How do you hold on to a surface that is mostly acid? The target here is the dihydrolipoyllysine-residue acyltransferase component of the branched-chain alpha-ketoacid dehydrogenase complex, or possibly one domain of it. The site combines strands and loops. Glutamates and aspartates crowd it (E27, E32, E49, E51, E73, E74, D76), with one lysine, K54, among them. Between the charges lie small or greasy spots: L31, A56, G75, V77. A binder has to answer the negative charge and still find something to press against.

Target: MRGFDEDMAQQNEKTFHLPDLGEGLVEATVLEWLAGPGERVERNGPLVEVETTKSAAEIPSPHAGVVRRLHAEEGDVVEVGAPLVTFEVEAEEDGAGIVGTVPAGEPPRRRVRLTPPEDD

The starting point is a 67-residue helical minibinder. Its first helix places I10 against the target's E51 and A56, Y14 against T29, L31 and E51, and L17 against L31 and E74, while K13 forms salt bridges with E32 and E49. From its third helix, R53 pairs with E51 and R61 with E27, and L60 and M64 rest on G75.

Starting design: SNMARRYARITLKYLKLIRKQYEKMGRPDRFVYEMRRLVEENRGDEKSMEYLRKMAREKLRELMAQQ

Here is the predicted structure of the unmutated complex.
Amino acid sequence: MRGFDEDMAQQNEKTFHLPDLGEGLVEATVLEWLAGPGERVERNGPLVEVETTKSAAEIPSPHAGVVRRLHAEEGDVVEVGAPLVTFEVEAEEDGAGIVGTVPAGEPPRRRVRLTPPEDD
Amino acid sequence: SNMARRYARITLKYLKLIRKQYEKMGRPDRFVYEMRRLVEENRGDEKSMEYLRKMAREKLRELMAQQ
Repeated sequence: MRGFDEDMAQQNEKTFHLPDLGEGLVEATVLEWLAGPGERVERNGPLVEVETTKSAAEIPSPHAGVVRRLHAEEGDVVEVGAPLVTFEVEAEEDGAGIVGTVPAGEPPRRRVRLTPPEDD
Repeated sequence: SNMARRYARITLKYLKLIRKQYEKMGRPDRFVYEMRRLVEENRGDEKSMEYLRKMAREKLRELMAQQ
């Protein structure tokens, strides 16, 4: 909250925006959320069903992670480019990823590199 | 047709949302009842189902604007 620099937050979040749906479509109605806050989703997994003036489409999740926030409710009209959902990114060193995926060159060792690492 | 079935499913999803709005308002949902009848009576007719989809979408937008 006191993060008046919300655009500078280094959280492991990614916000997915309603993508271009083609054919000059500029908006869609949210028909059904297939995942909600706190739920884990996989990349390309079910996320939200929307409806345009021409047809319904299921939009898959672009990321694996946990849904942190929905920016629209079922029944809302969302314009192309508007935010839909914010994720806590999973399996990309976000959250617990540092434990399992930190490369040797990225350790949280700051001043401990008084000598260069040996390499072959 | 395949499109008629799609439009019917979409219409029914809109009607579910419309019913939820009426429940929040504490109002009868006669519109939903009548629209479900029209969906059943016009199954397979793509143009009728497309029109019903449009009607349901517009009604939902009206109700959402009232809350």

Every structure and every binding outcome below is computed by a model; none of it has been measured. Each candidate is compared with the running best, which changes only when a candidate is predicted to beat it.

Does R9Y, on the first helix, undermine what the starting design already does well against the target?

Prediction: No, it builds on it, and Y9 joins the running best. R9 has no lasting contact with the target. Y9 hydrogen-bonds to the target's E49 and lies against E49 and A56, and the neighboring I10 also reaches S55. The third helix gives up a little: R53 loses a hydrogen bond to the backbone of T53, and L60 loses G75. A plausible reason for the gain is that an aromatic ring with a polar hydroxyl can use both the acid and the small nonpolar alanine.

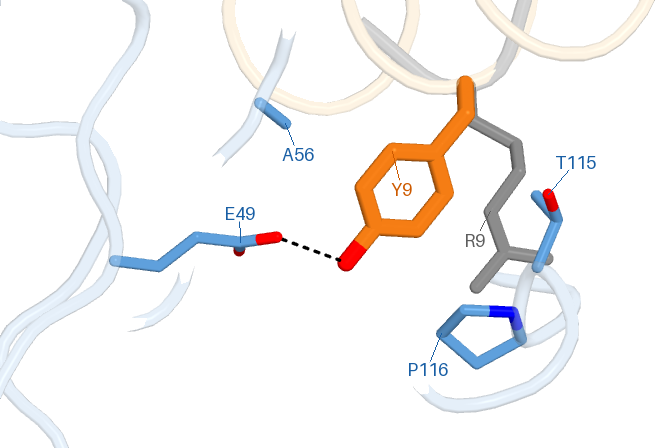
Close-up of R9Y, with the old side chain in gray, the new one in orange, and the target's E49, A56, T115 and P116 in blue. Throughout, dashed lines are the polar contacts of just the one model drawn; only those that persist from model to model count as bonds in the text.

Imagine a version of this binder that differs from the running best only by R53T and M64P, both on the third helix. How would its affinity for the target compare?

Prediction: Far lower affinity than the reference, so both swaps are dropped. R53 had a salt bridge with the target's E51, and M64 rested on G75. The model finds no trustworthy pose for the new pair, so there are no new contacts to read. Threonine cannot replace arginine's charge and proline tends to disturb helices, but this candidate can't say which matters more.

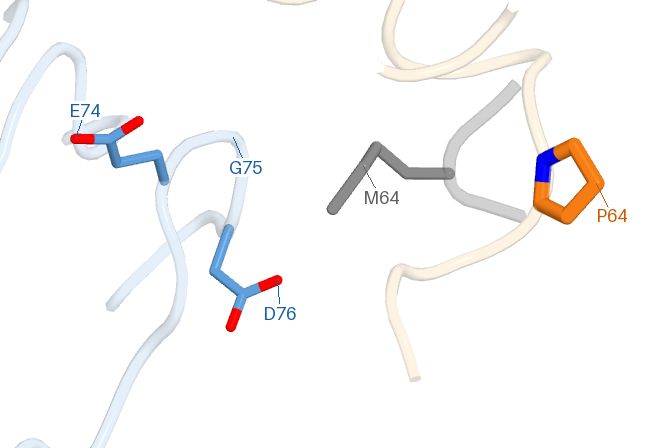
Close-up of M64P from this pair, beside the target's E74, G75 and D76.

Pick the right word for the K20V variant's binding: stronger or weaker?

Prediction: Neither; about equal, and K20 stays. On the first helix, K20 forms a salt bridge with the target's E74, while V20 touches nothing consistently. Losing an ion pair at no visible cost suggests that this one adds little to the predicted binding.

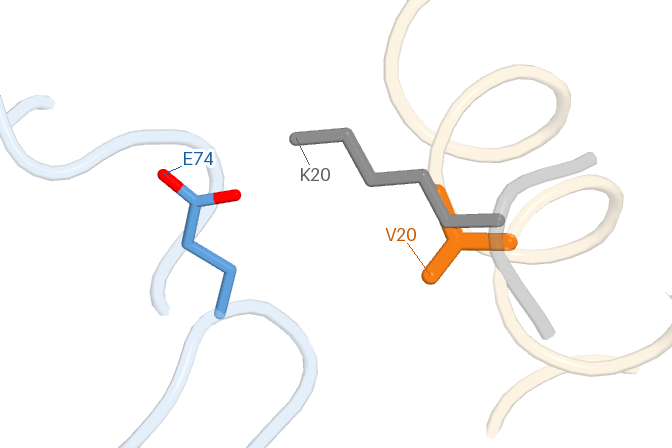
Close-up of K20V beside the target's E74.

Would ordering Y9A give me a better binder than I have now?

Prediction: No, a worse binder, so Y9 stays. The swap trims the tyrosine to a methyl group. The hydrogen bond to the target's E49 goes, as does the contact with E49 and A56, and A9 makes no lasting contact of its own. The likely reason is simple: alanine is too small and too nonpolar to do either job.

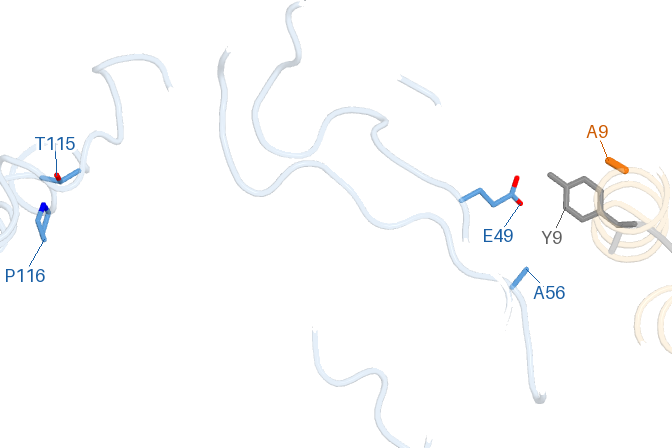
Close-up of Y9A, with the target's E49, A56, T115 and P116.

Does the pair Y9R and K13T, both on the first helix, undermine what the running best already does well against the target?

Prediction: Yes, it undermines it badly, and neither swap is kept. Y9 was bonded to the target's E49, and K13 paired with E32 and E49 while lying along L31. No reliable pose emerges for the candidate. Threonine has no charge to offer those two glutamates, which may contribute, but the two changes can't be separated here.

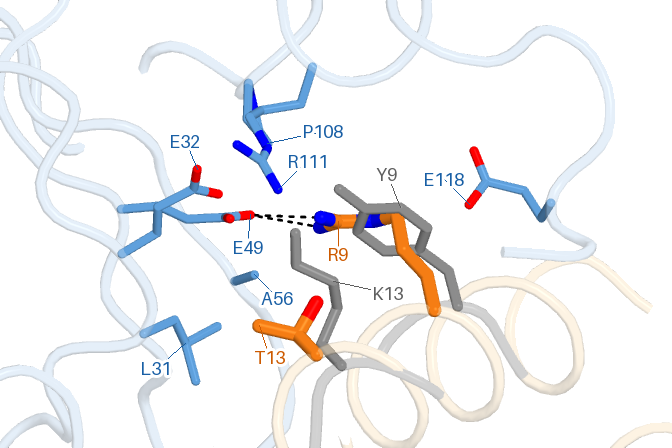
Close-up of Y9R and K13T, with the target's L31, E32, E49, A56, P108, R111 and E118.

Imagine a version of this binder that differs from the running best only by E50D and M64K, both on the third helix. How would its affinity for the target compare?

Prediction: Higher affinity than the reference, and both swaps carry forward. At position 50, the salt bridge with the target's K54 fades to a marginal contact. At position 64, methionine only rested on G75. K64 keeps that contact, adds D76, forms salt bridges with E73 and D76, and hydrogen-bonds to the backbone of E74. A positive charge amid acids is a reasonable explanation, though the pair was never split.

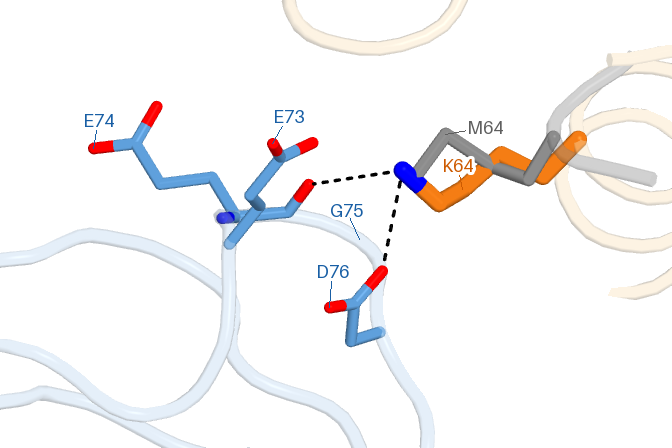
Close-up of M64K from this pair, beside the target's E73, E74, G75 and D76.

Pick the right word for the Y14W variant's binding: stronger or weaker?

Prediction: Weaker, by a wide margin, so Y14 stays. W14 keeps everything Y14 had on the first helix: the hydrogen bond to the target's E51 and the contacts with T29, L31 and E51. It even adds G75. The losses are elsewhere, as I10 leaves S55, K20 loses its salt bridge with E74 and K64 no longer lies against D76. Perhaps the larger ring fits only by disturbing its neighbors.

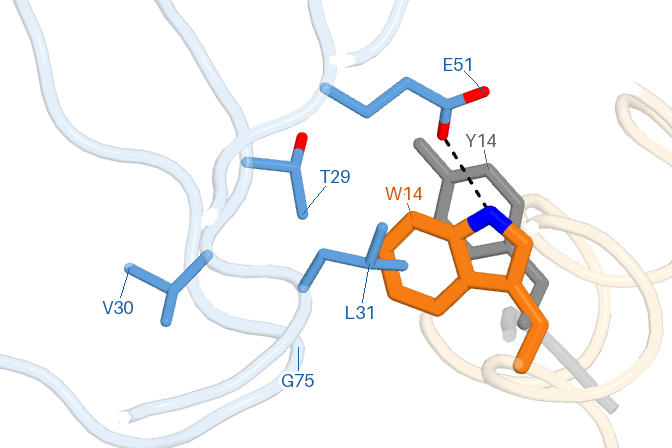
Close-up of Y14W, with the target's T29, V30, L31, E51 and G75.

Would ordering K13Y give me a better binder than I have now?

Prediction: No, a much worse binder, and K13 remains. This first-helix lysine pairs with the target's E32 and E49 and lies along L31. With Y13 the model reaches no dependable pose, so the contacts can't be compared. The probable problem is charge: tyrosine is normally neutral, and two glutamates lose their partner.

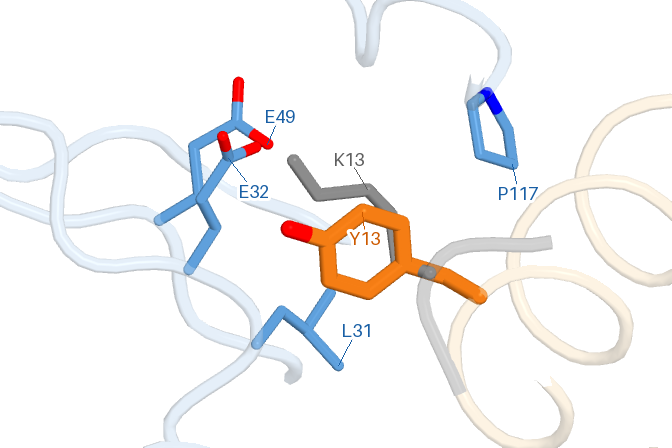
Close-up of K13Y, with the target's L31, E32, E49 and P117.

Does the pair L17F, on the first helix, and K64R, on the third, undermine what the running best already does well against the target?

Prediction: Yes, severely, and both swaps are left behind. F17 retains L17's contacts with the target's L31 and E74 and adds G75. R64 keeps the salt bridge with D76 and the hydrogen bond to the backbone of E74, but loses E73 and G75. Y14 gains a hydrogen bond to T29 yet slips off L31, I10 leaves S55, and K13 loses its salt bridge with E49. Either swap could be responsible.

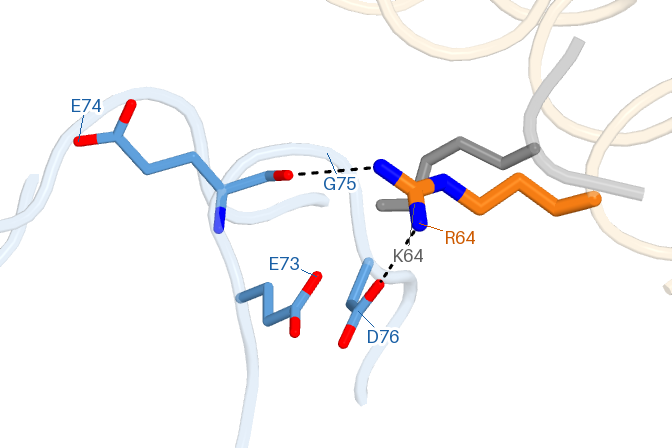
Close-up of K64R from this pair, beside the target's E73, E74, G75 and D76.

Imagine a version of this binder that differs from the running best only by L17F. How would its affinity for the target compare?

Prediction: Lower affinity than the reference, so L17 stays. Tested alone, phenylalanine again touches the target's L31, E74 and G75, and R61 gains V77. But the whole pose shifts: I10 loses S55, K13 loses E49 and K20 loses E74. The extra bulk may push the helix out of place. The drop is smaller than for the pair, which hints that K64R adds harm of its own.

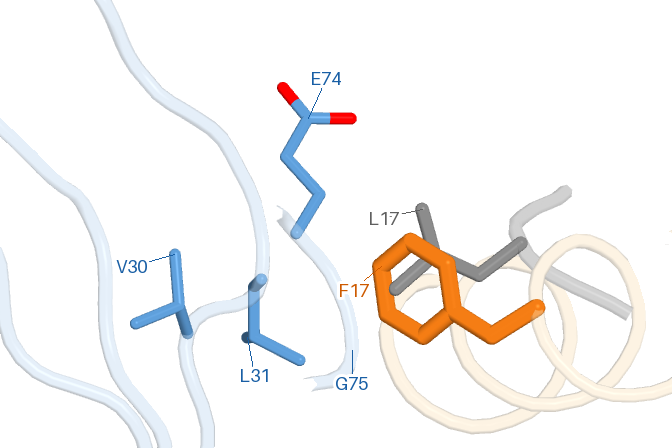
Close-up of L17F, with the target's V30, L31, E74 and G75.

Pick the right word for the R6Q variant's binding: stronger or weaker?

Prediction: Stronger, and Q6 joins the running best. Near the start of the first helix, R6 has no lasting contact, and Q6 only grazes the target's S55. Such a faint touch doesn't account for the gain. All it shows is that a positive charge isn't needed here.

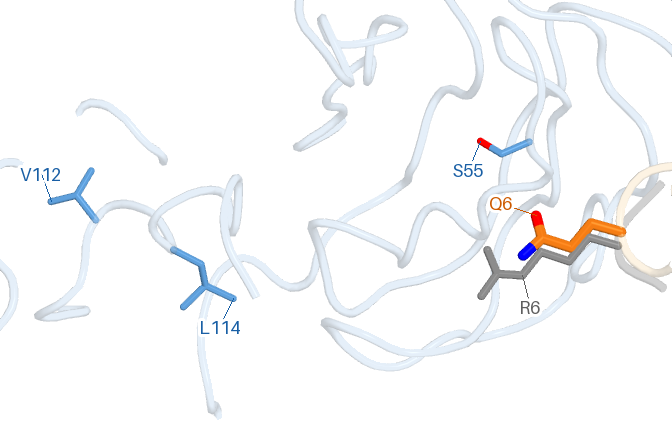
Close-up of R6Q, with the target's S55, V112 and L114.

Would ordering the pair Y9R, on the first helix, and R43I, in a loop, give me a better binder than I have now?

Prediction: No, a far worse binder, and neither swap is kept. R9 does form a salt bridge with the target's E49, but the tyrosine's hydrogen bond and its contact with A56 are gone. Position 43 touches nothing before or after. The pose moves, costing Y7 its contact with K54, I10 its contact with S55 and K64 its hydrogen bond to the backbone of E74. The ion pair evidently doesn't make up for all this, though R43I may share the blame.

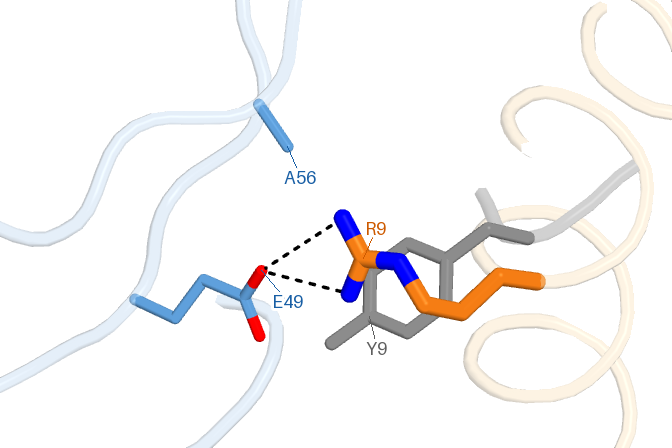
Close-up of Y9R from this pair, beside the target's E49 and A56.

Does the pair Y9R, on the first helix, and E58R, on the third, undermine what the running best already does well against the target?

Prediction: Yes, heavily, so Y9 and E58 both stay. R9 again pairs with the target's E49 and again misses A56. Position 58 has no lasting contact with either residue. R57 picks up a hydrogen bond to the backbone of T52, while Y7 loses K54, I10 loses S55 and K13 loses L31. One inference is that charge alone is a poor stand-in for the tyrosine, but the effect of E58R isn't isolated.

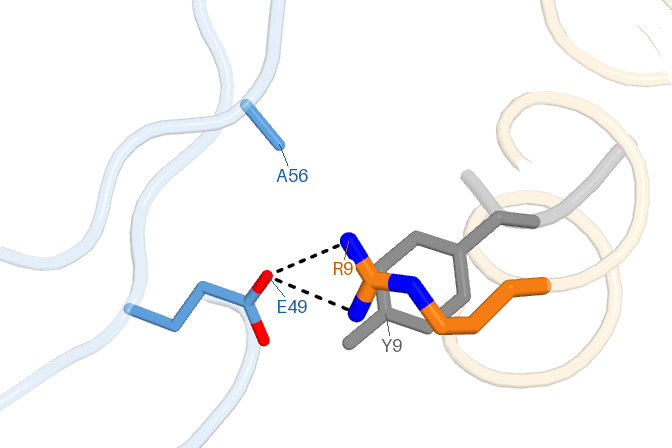
Close-up of Y9R from this pair, with the target's E49 and A56.

Imagine a version of this binder that differs from the running best only by Y7W and Y9K, both on the first helix. How would its affinity for the target compare?

Prediction: Lower affinity than the reference, and both tyrosines remain. Y7 lay against the target's K54, and Y9 held E49 and A56. Neither W7 nor K9 makes a stable contact. The pose shifts, and I10 and K13 lose S55 and L31 respectively. Lysine lacks the aromatic face that tyrosine offers A56, which may be part of the story, but the two swaps remain entangled.

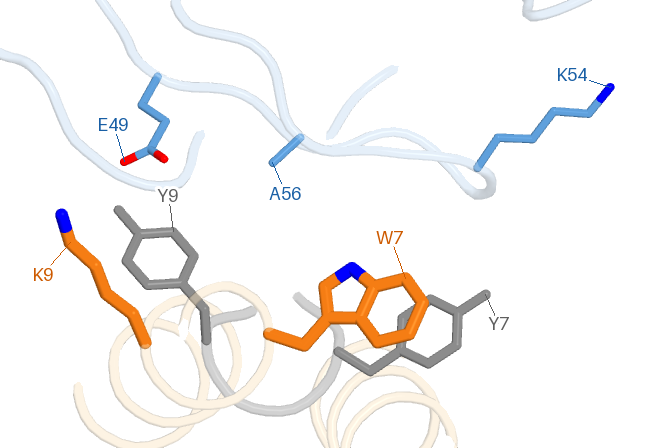
Close-up of Y7W and Y9K, with the target's E49, K54 and A56.

Pick the right word for the binding of the variant with M3E, on the first helix, and L60I, on the third: stronger or weaker?

Prediction: Stronger, and both swaps carry forward. The contacts don't explain why. M3 only brushed the target's K54 and E3 has no lasting contact, while position 60 skims G75 either way. The pose shifts and brings R53 near K54, two positive charges that should, if anything, repel. Which swap helps is unknown.

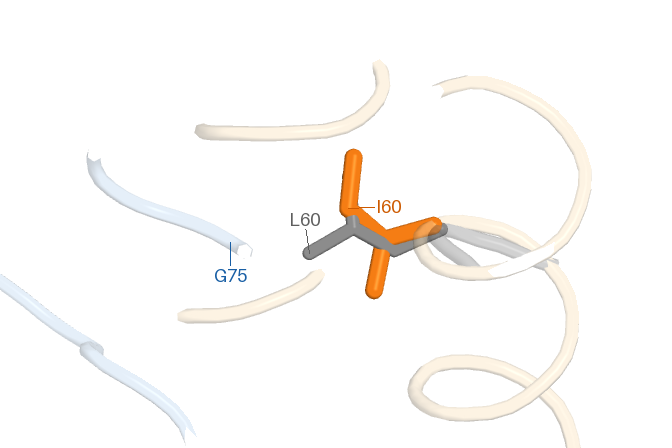
Close-up of L60I from this pair, beside the target's G75.

Would ordering Q6E give me a better binder than I have now?

Prediction: No, an equivalent binder, so Q6 stays. In the current pose, Q6 hydrogen-bonds to the target's S55 and lies against L114. E6 trades these for contacts with S55 and V112 and a hydrogen bond to the backbone of A56, while I10 lets go of A56. Gains and losses seem to cancel, as they might for two polar side chains of similar size.

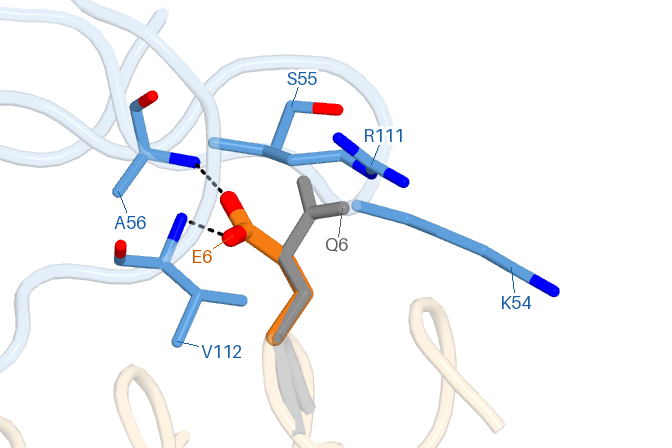
Close-up of Q6E, with the target's K54, S55, A56, R111 and V112.

Does the pair Q6E, on the first helix, and S48F, on the third, undermine what the running best already does well against the target?

Prediction: Yes, drastically, and both swaps are dropped. Q6E alone is roughly neutral, so suspicion falls on S48F or on the combination. S48 has no lasting contact with the target, and the candidate yields no believable pose, so the contacts offer no mechanism.

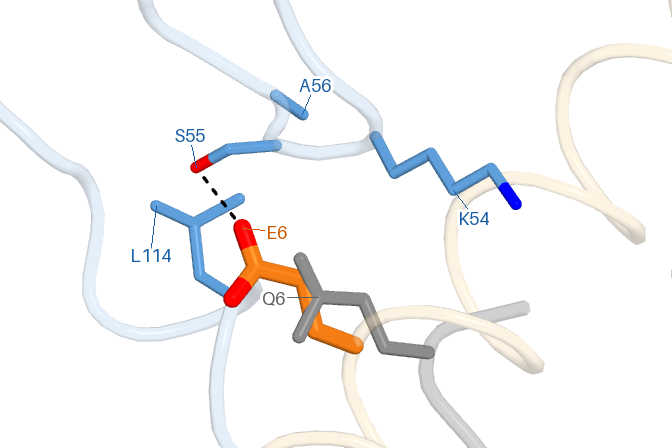
Close-up of Q6E from this pair, with the target's K54, S55, A56 and L114.

Imagine a version of this binder that differs from the running best only by Y14H, on the first helix. How would its affinity for the target compare?

Prediction: Much lower affinity than the reference, so Y14 stays. H14 keeps the hydrogen bond to the target's E51 but loses the contacts with T29, L31 and E51. Histidine's smaller, more polar ring probably covers this patch less well, and the hydrogen bond can't compensate.

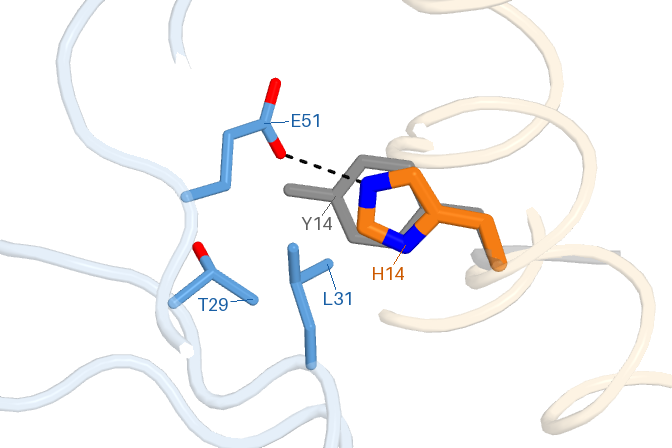
Close-up of Y14H, with the target's T29, L31 and E51.

The overall best is therefore the design that carries M3E, R6Q, R9Y, E50D, L60I and M64K. It is predicted to bind far more strongly than the starting design, and the model is confident in its interface.

Final design: SNEARQYAYITLKYLKLIRKQYEKMGRPDRFVYEMRRLVEENRGDEKSMDYLRKMAREKIRELKAQQ

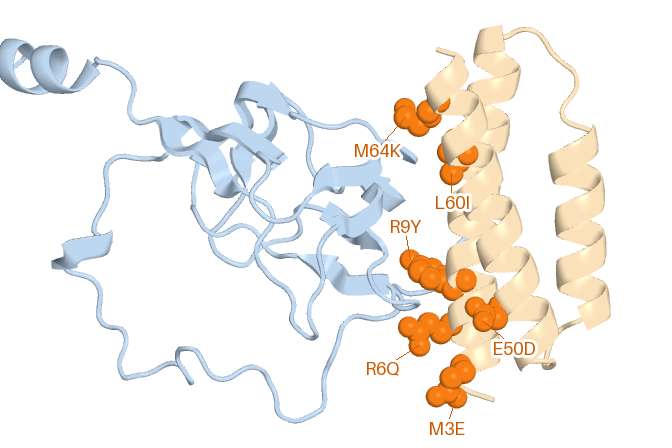
The whole final complex, with the target in pale blue, the binder in pale orange, and the side chains that differ from the start shown as orange spheres.

What does this target want from a binder? The predictions favor a first helix that mixes aromatic, greasy and positive side chains. Position 9 wants tyrosine, which serves the target's E49 and A56 together. Alanine is worse on its own, arginine was worse in the starting design, and arginine and lysine also lose in later pairs. Position 14 wants tyrosine too: tryptophan keeps its contacts and histidine keeps its hydrogen bond, yet both fall far behind. Position 13 wants lysine facing E32 and E49, and position 17 prefers leucine to the bulkier phenylalanine.

On the third helix, lysine at 64 suits the acidic stretch from E73 to D76, although it arrived alongside E50D, and arginine there was tried only with L17F. R53 and R61 form salt bridges with E51 and E27 in the final model, but R53 was changed only in a pair and R61 never was. The benefit of M3E and L60I likewise belongs to the pair.

Not every contact counts equally. The salt bridge from K20 to E74 looks dispensable, and position 6 accepts glutamine or glutamate, with glutamine favored over arginine. The things to avoid are trading a well-placed tyrosine for bare charge, removing the lysine at 13, and adding bulk where the helix already fits. An acidic surface invites positive charge, but the predictions favor charge that works beside close-fitting aromatic and greasy side chains.